The target is the type I-B CRISPR-associated protein Cas5 from Thermotogales.

Target sequence: MNVVVFRIKGSYANFRKVYTTTSSNTLSFPPRTAILGIIGAILGYDNGGGRAYHLEKLSNLETSVIVEKKLEKIRTPVNYIHTKDGGRTQIILELIKNPSYLVFLQKNDFDDWNRLVQMLENGESVFTPYLGLSEFIAKVEFVGIFEAEKEENLPCPVNSVIPQSRAEIMVEKNVLYLKERATRSMDKERKYIEHETYILRKDAQPITVKSAEVWKVDEWRIIWM

Starting minibinder sequence: GKEEKFEEIFEEAKKEVEEYEKEGLSEMDPKEQLILQGIIYFARRMPPKDEDEFEEFLEKKLQ

A model of the two together, with the target as the first chain:
């Protein structure tokens, strides 16, 4: 099968976690819904009144992501000035410093697939994509189009984030593993929300997997997230 | 021009960083905090297409 690969990177990112009671904490990687949002921005899907439009159009698109750099998170105050009264609100953001991700897309038959590939190849975007918050502009780099092959030899190292429900990992001593619960999909009315728990290493190194549907894509091994 | 706007953004970010330092609100190195606040202020005021040029401006200011 054909797989399109591109990189997203920037100076900072904040992939907002589902509600907590305290601060704006971040996932360590873009969840599938954020990846679909970036694709929607590239294609110019207008979400003025219909926020779920891109989610419906891209609902069957399989994605995966590799965290390319060792994860470094920072916390910083940020002041917002209210446009109505000039007042200030200070919040504490958790940010990923110097984020860099490889994004994998399985070839799909949605109407704009060929246009998406052409825009990625040309470095074009209708709307500015961002890494979570709109202050953090995403730089998008096309990497290539590859034919994926199913990995028959398990256990094997896997570069991508690992969906816990569809994989068994081999835990190694003295390795810091992260488990992060993220939204995988939702319907256009946001009434039904699907979640998954993802496993990754803080040092961004591959995880050995005993059981999963693993795909070889060029030099990488991935599991669809 | 564009460079004059970059200078205004830099000075606003610098004021913000000085406030955070006085209040003890940031654990970041002041140089790193200035880059971060500069990027945030840039994103609020300038077209995204100019961000690379602004980052080069910041690097030169902070040498």
């Amino acid at each position: 099968m054909n797989v399109v690969v591109f990189r997203i990177k920037g100076s900072y990112a904040n992939f907002r976690k589902v509600y907590t009671t305290t601060s704006s904490n971040t996932l360590s990687f873009p969840p599938r819904t954020a990846i679909l949002g970036i694709i929607g921005a590239i294609l110019g899907y207008d979400n003025g009144g219909g926020r779920a439009y891109h989610l419906e159009k891209l609902s069957n698109l399989e994605t995966s992501v590799i965290v390319e750099k060792k994860l470094e998170k920072i916390r910083t105050p940020v002041n917002y000035i209210h446009t109505k009264d000039g007042g200030r609100t200070q919040i504490i953001l958790e940010l990923i410093k110097n984020p860099s991700y490889l994004v994998f897309l399985q070839k799909n038959d949605f109407d704009d697939w060929n246009r998406l590939v052409q825009m990625l190849e040309n470095g074009e975007s209708v709307f500015t994509p961002y890494l979570g918050l709109s202050e953090f502009i995403a730089k998008v780099e096309f990497v290539g189009i590859f034919e994926a092959e199913k990995e028959e030899n398990l256990p094997c190292p896997v570069n991508s984030v690992i969906p816990q429900s569809r994989a068994e990992i081999m835990v190694e001593k003295n390795v810091l593993y992260l488990k992060e619960r993220a939204t995988r999909s939702m319907d256009k009315e946001r009434k039904y929300i699907e979640h998954e728990t993802y496993i990754l290493r803080k040092d961004a190194q591959p995880i050995t997997v005993k059981s999963a549907e693993v795909w070889k894509v060029d030099e990488w091994r991935i599991i669809w997230m | 021009g564009k460079e004059e706007k970059f200078e205004e953004i830099f000075e606003e970010a610098k004021k913000e960083v000085e406030e955070y330092e006085k209040e003890g609100l940031s654990e970041m190195d002041p140089k790193e905090q200035l880059i971060l606040q500069g990027i945030i202020y840039f994103a609020r005021r300038m077209p995204p297409k100019d961000e690379d040029e602004f980052e080069e401006f910041l690097e030169k200011k902070l040498q």

Nothing here is measured: every structure and outcome is a computed prediction.

## Trial 1

What comes of changing the binder's glutamine 33 to proline and alanine 43 to glutamate? In the starting design, the first reference, they respectively hydrogen-bond to target Thr76 and lean on target Glu135.

Prediction: Binding is reduced, and the binder cannot be placed reliably. Proline may disrupt the second helix, and Glu43 may repel target Glu135.

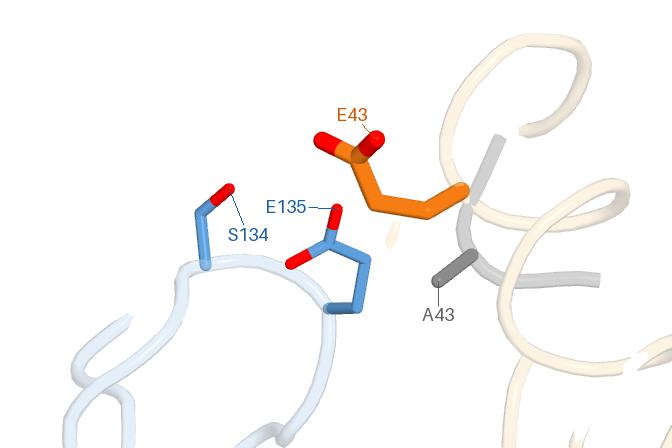
Alanine 43 to glutamate near target Ser134 and Glu135, with the old side chain gray, the new one orange and target residues blue. Each close-up shows one of several predicted models, with close polar atoms joined by dashes; some don't hold up in repeat predictions, and the text doesn't count them.

## Trial 2

What about isoleucine 40 to proline with glutamate 55 to leucine? The isoleucine rests against target Phe136, and the glutamate forms a salt bridge with target Lys139.

Prediction: Modelled binding is reduced, with no dependable pose. A proline within a helix is a plausible cause, though it is not tested alone.

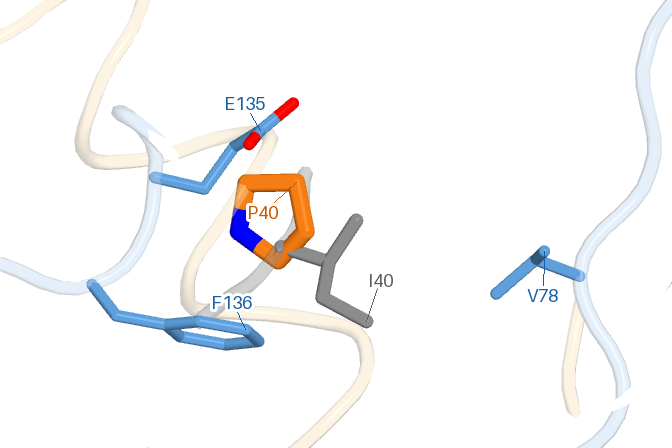
Isoleucine 40 to proline near target Val78, Glu135 and Phe136.

## Trial 3

How do tyrosine 20 to phenylalanine and glutamate 32 to aspartate fare? The tyrosine touches target Pro77 and hydrogen-bonds to Asn79, while the glutamate pairs with target Lys97.

Prediction: Binding is greatly reduced and the pose is uncertain. The shorter acid might fall short of Lys97, but either substitution could be responsible.

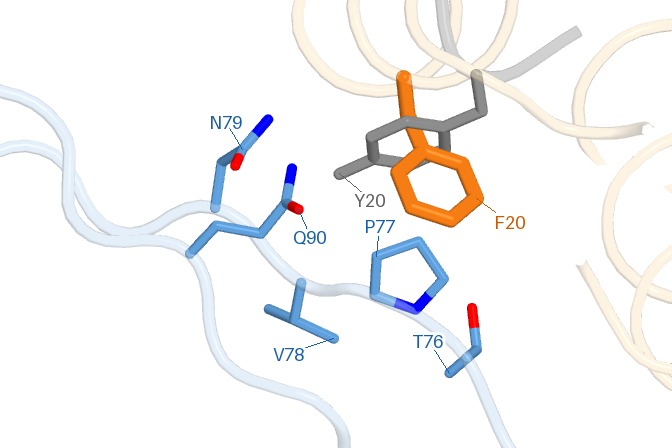
Tyrosine 20 to phenylalanine, overlaid on the reference pose, near target Pro77 and Asn79.

## Trial 4

What follows from leucine 36 to phenylalanine and glutamate 51 to tyrosine? The leucine sits against target Tyr12, Thr76 and Leu95, and the glutamate against target Ile137.

Prediction: Binding is greatly improved, and this becomes the reference. Phe36 additionally reaches target Val78 and Phe136, probably filling a largely hydrophobic hollow more fully, while Tyr51 adds target Lys139. Binder Leu25 settles on target Pro77, and binder Ser26 replaces Gln33 in hydrogen-bonding to target Thr76. This trial cannot divide the credit.

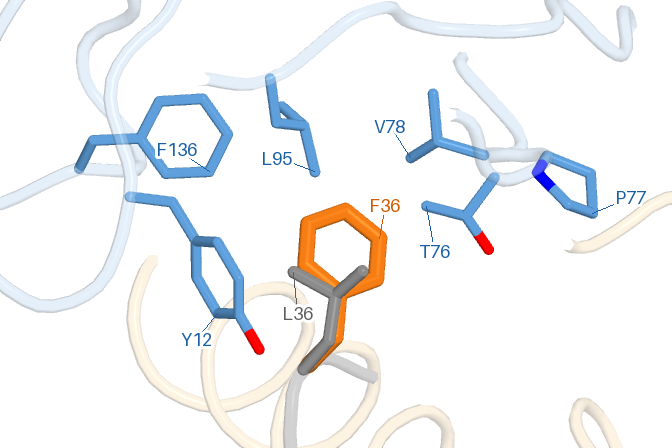
Leucine 36 to phenylalanine among target Tyr12, Thr76, Val78, Leu95 and Phe136.

## Trial 5

What does glutamate 27 to lysine do? This loop residue lies along target Ile74 and Arg75, hydrogen-bonding to the latter's backbone.

Prediction: A large reduction in binding follows. Lys27 makes no lasting contact, and binder Leu25 and Ser26 let go too. A positive charge near target Lys73 and Arg75 probably pushes the loop away.

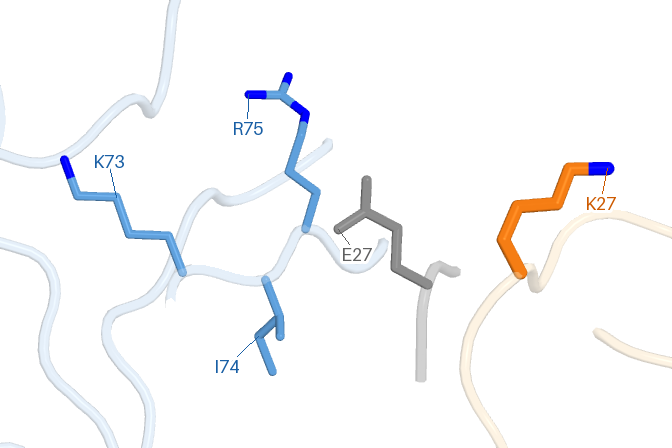
Glutamate 27 to lysine beside target Lys73, Ile74 and Arg75.

## Trial 6

What happens with glutamate 23 to aspartate and arginine 44 to glutamine? The glutamate grazes target Gln90; the arginine bonds to the backbone of target Asn79 and pairs with Glu135.

Prediction: Binding is reduced. Neither replacement holds the target, perhaps because both are shorter, and binder Gln37 loses its hydrogen bond to the backbone of target Pro77.

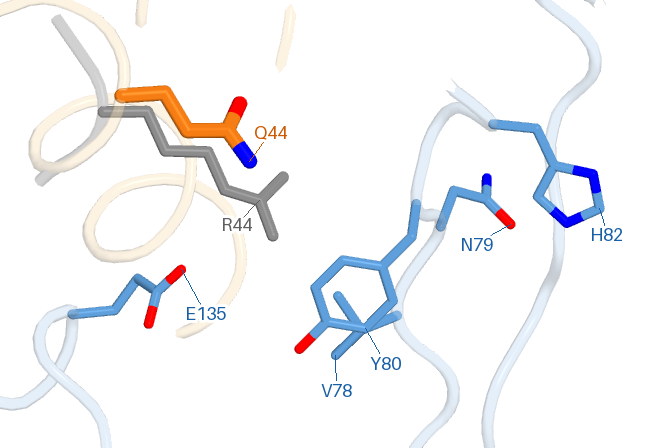
Arginine 44 to glutamine near target Asn79, Tyr80 and Glu135.

## Trial 7

What is the effect of glutamate 32 to asparagine and glutamate 55 to glutamine? These acids pair with target Lys97 and Lys139, respectively.

Prediction: The pair reduces binding. The neutral amides only brush those lysines, and binder Arg44 parts from target Glu135. Lost charge attraction may be the reason, at either site.

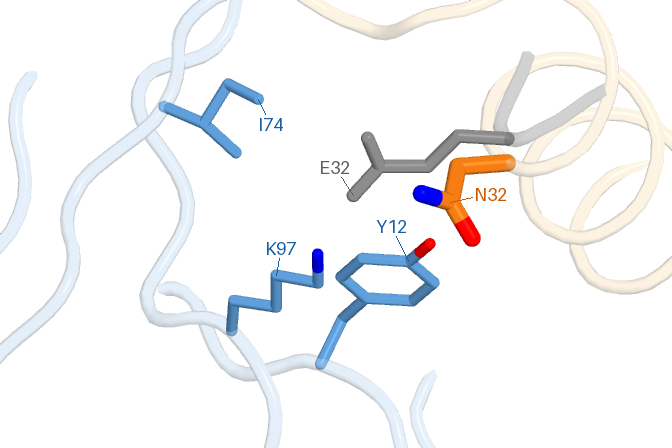
Glutamate 32 to asparagine near target Tyr12, Ile74 and Lys97.

## Trial 8

How does tyrosine 20 to leucine compare? The tyrosine lies against target Pro77 and Asn79 and hydrogen-bonds to the latter.

Prediction: Binding is improved, giving a new reference. Leu20 keeps only Pro77, while binder Arg44 loses its salt bridge and Tyr51 leaves target Lys139. The contacts do not explain the gain, but the tyrosine's hydrogen bond appears dispensable.

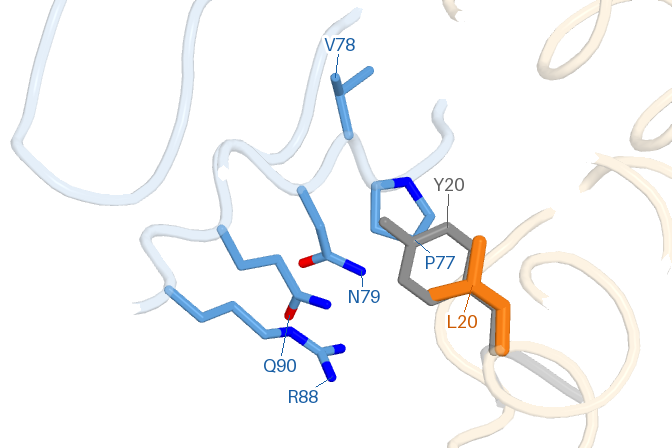
Tyrosine 20 to leucine near target Pro77 and Asn79.

## Trial 9

What about isoleucine 35 to tyrosine with glutamate 55 to leucine? The isoleucine has no stable target contact, and the glutamate pairs with target Lys139.

Prediction: Together they improve binding and are carried forward. Tyr35 lies against target Ser11 and Tyr12 and hydrogen-bonds to Ser11, which Leu55 merely skims. The tyrosine's reach may outweigh the lost salt bridge, though neither substitution is isolated.

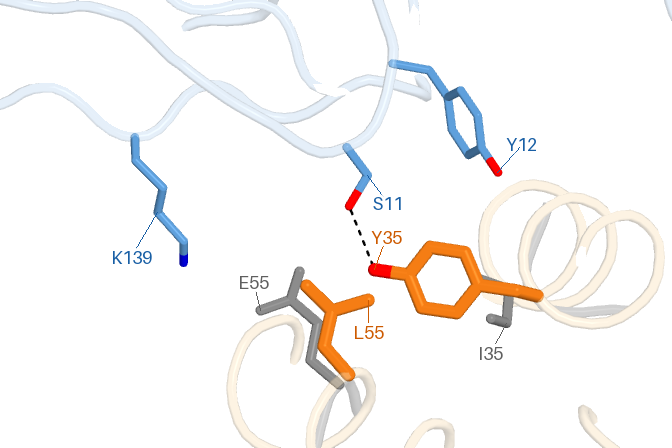
Isoleucine 35 to tyrosine and glutamate 55 to leucine near target Ser11, Tyr12 and Lys139.

## Trial 10

What results from glutamate 23 to leucine and phenylalanine 36 to leucine? The glutamate now hydrogen-bonds to target Gln90, and the ring occupies the hollow by target Tyr12, Val78 and Leu95.

Prediction: Binding is sharply reduced. Leu23 makes no sustained contact, Leu36 misses target Val78, and the binder's loop loosens at Leu25 and Ser26. Both losses could contribute.

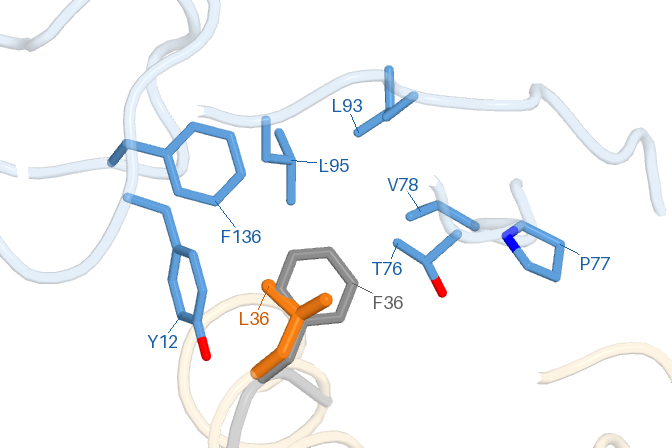
Phenylalanine 36 to leucine among target Tyr12, Val78, Leu95 and Phe136.

## Trial 11

How do glutamate 32 to tryptophan and isoleucine 40 to arginine fare? The glutamate pairs with target Lys97, and the isoleucine now rests on target Glu135.

Prediction: Computed binding is greatly reduced, and no trustworthy pose emerges. A lost salt bridge or crowding by the larger side chains could be responsible.

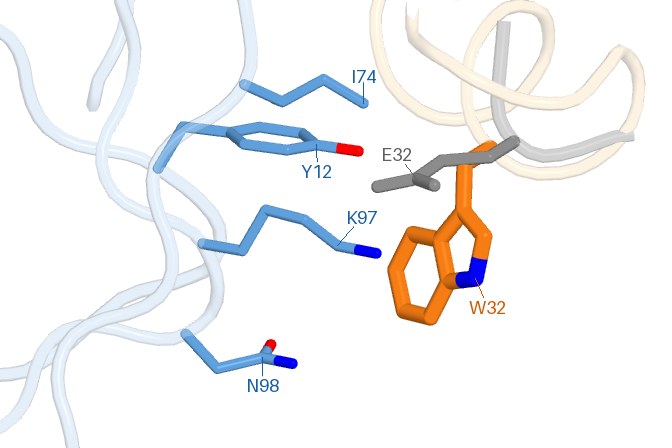
Glutamate 32 to tryptophan near target Tyr12, Ile74 and Lys97.

## Trial 12

What does phenylalanine 36 to leucine do alone? The ring touches target Tyr12, Thr76, Val78, Leu95 and Phe136.

Prediction: The reduction in binding is large. Leu36 loses Thr76 and Val78, and binder Glu23 and Ser26 lose their hydrogen bonds. The ring's bulk therefore seems to matter, both locally and in seating the loop.

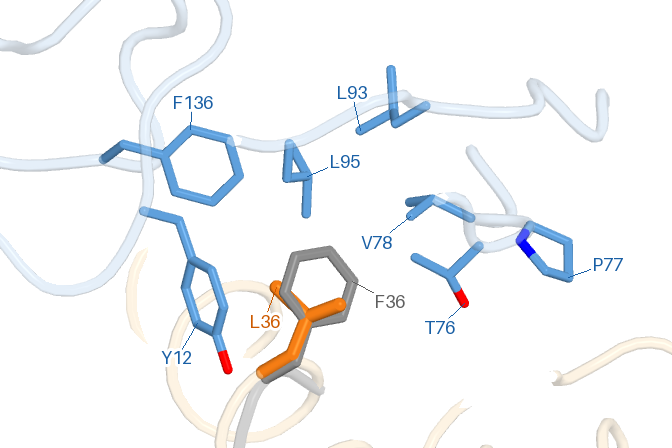
Phenylalanine 36 to leucine near target Thr76, Val78 and Leu95.

## Trial 13

What follows from isoleucine 40 to lysine and aspartate 52 to glutamate? The isoleucine contacts target Glu135, and the aspartate pairs with target Lys139.

Prediction: Binding is much reduced. Both replacements make only glancing contact. Binder Arg44 regains its salt bridge, but it and Gln37 lose their hydrogen bonds to the target's backbone. Nearby opposite charges apparently do not make up for a poorer fit.

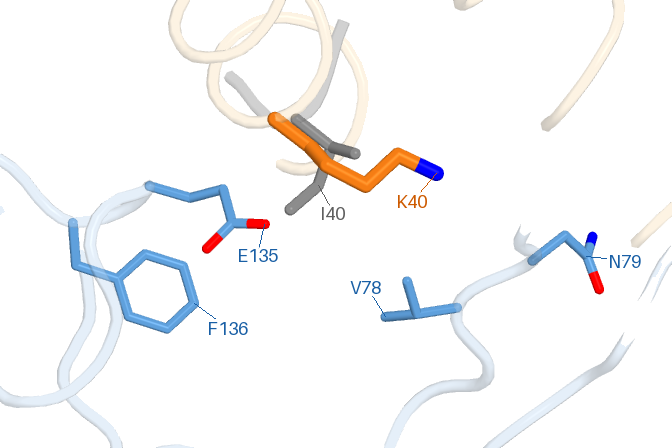
Isoleucine 40 to lysine near target Val78, Asn79 and Glu135.

## Trial 14

What happens with isoleucine 40 to tyrosine and alanine 43 to lysine? Both original residues lean on target Glu135.

Prediction: Binding is reduced, even though Tyr40 adds target Val78 and Lys43 hydrogen-bonds to target Ser134. Binder Arg44 loses its bond to the backbone of target Asn79, possibly displaced by the added bulk.

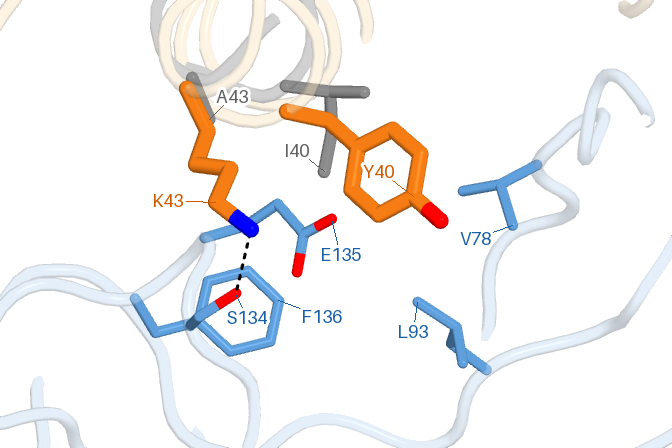
Isoleucine 40 to tyrosine and alanine 43 to lysine near target Val78, Ser134 and Glu135.

## Trial 15

What comes of glutamate 27 to asparagine and glutamine 33 to aspartate? The glutamate grips target Ile74 and Arg75, while the glutamine only grazes target Thr76.

Prediction: Binding is strongly reduced. Asn27 keeps just a hydrogen bond to the backbone of Arg75, Asp33 still grazes Thr76, and binder Glu23 and Leu25 detach. As in trial 5, the loop may need its glutamate, although Asp33 could share the blame.

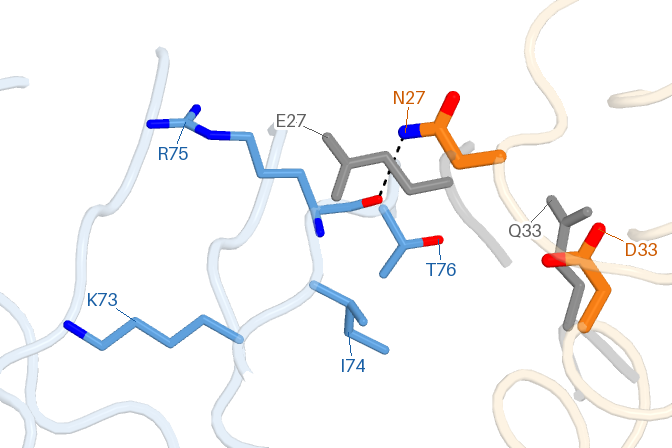
Glutamate 27 to asparagine and glutamine 33 to aspartate near target Ile74, Arg75 and Thr76.

## Trial 16

How does phenylalanine 36 to tyrosine compare? The existing ring sits in the hollow lined by target Tyr12, Val78, Leu95 and Phe136.

Prediction: Binding is greatly reduced. Tyr36 loses target Val78, binder Gln37 and Arg44 release the target's backbone, and binder Asp52 loses its salt bridge. The hydroxyl probably fits poorly in these nonpolar surroundings and shifts the helix.

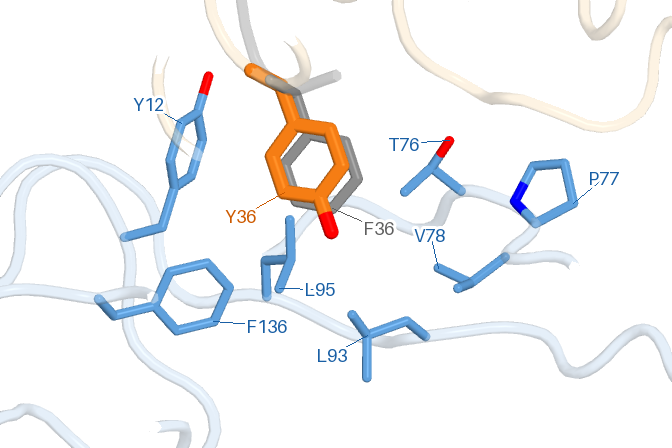
Phenylalanine 36 to tyrosine among target Tyr12, Val78, Leu95 and Phe136.

## Trial 17

What about leucine 25 to lysine with glutamate 32 to phenylalanine? The leucine nestles against target Pro77 and Ile92, and the glutamate pairs with target Lys97.

Prediction: Binding is greatly reduced, leaving the binder's placement in doubt. Putting charge on a hydrophobic patch and removing it beside a lysine could each be costly.

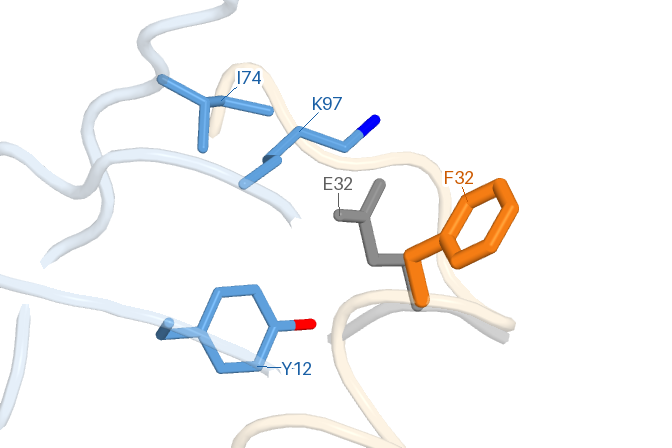
Glutamate 32 to phenylalanine near target Tyr12, Ile74 and Lys97.

## What the predictions favor

The best design comes from trial 9 and carries Leu20, Tyr35, Phe36, Tyr51 and Leu55. Its predicted binding is greatly improved over the start, with a confidently modelled interface.

Final sequence: GKEEKFEEIFEEAKKEVEELEKEGLSEMDPKEQLYFQGIIYFARRMPPKDYDEFLEFLEKKLQ

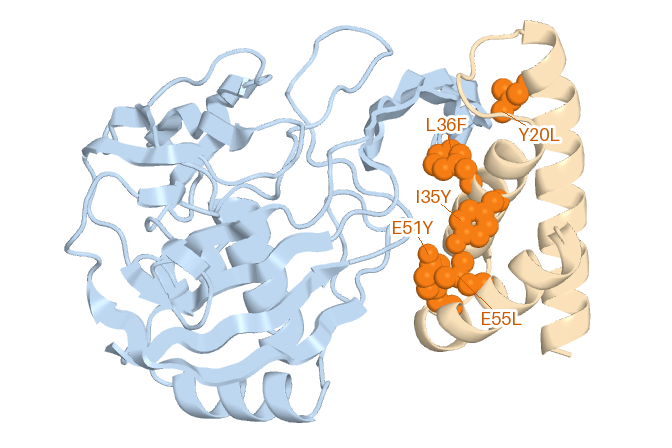
The final complex, with the target pale blue, the binder pale orange and side chains that differ from the start as orange spheres.

The predictions most clearly favor phenylalanine at binder position 36, against target Tyr12, Thr76, Val78, Leu95 and Phe136, over both leucine and tyrosine. Single substitutions also favor glutamate over lysine at 27, beside target Arg75, and leucine over tyrosine at 20, on target Pro77.

Support elsewhere comes from paired substitutions and is less certain. It favors tyrosine at binder positions 35 and 51, reaching target Ser11 and Ile137 respectively, and hydrophobic Leu25 against target Pro77 and Ile92. Binder Glu32 and Asp52 suit target Lys97 and Lys139, while the acid at 55 appears expendable. The best design also retains hydrogen bonds from Gln37 and Arg44 to the target's backbone, and from Glu23 and Ser26 to target Gln90 and Thr76.

The predictions argue against proline in the binder's second helix, bulky or charged replacements for Ile40 and Ala43, and lysine at loop positions 25 and 27.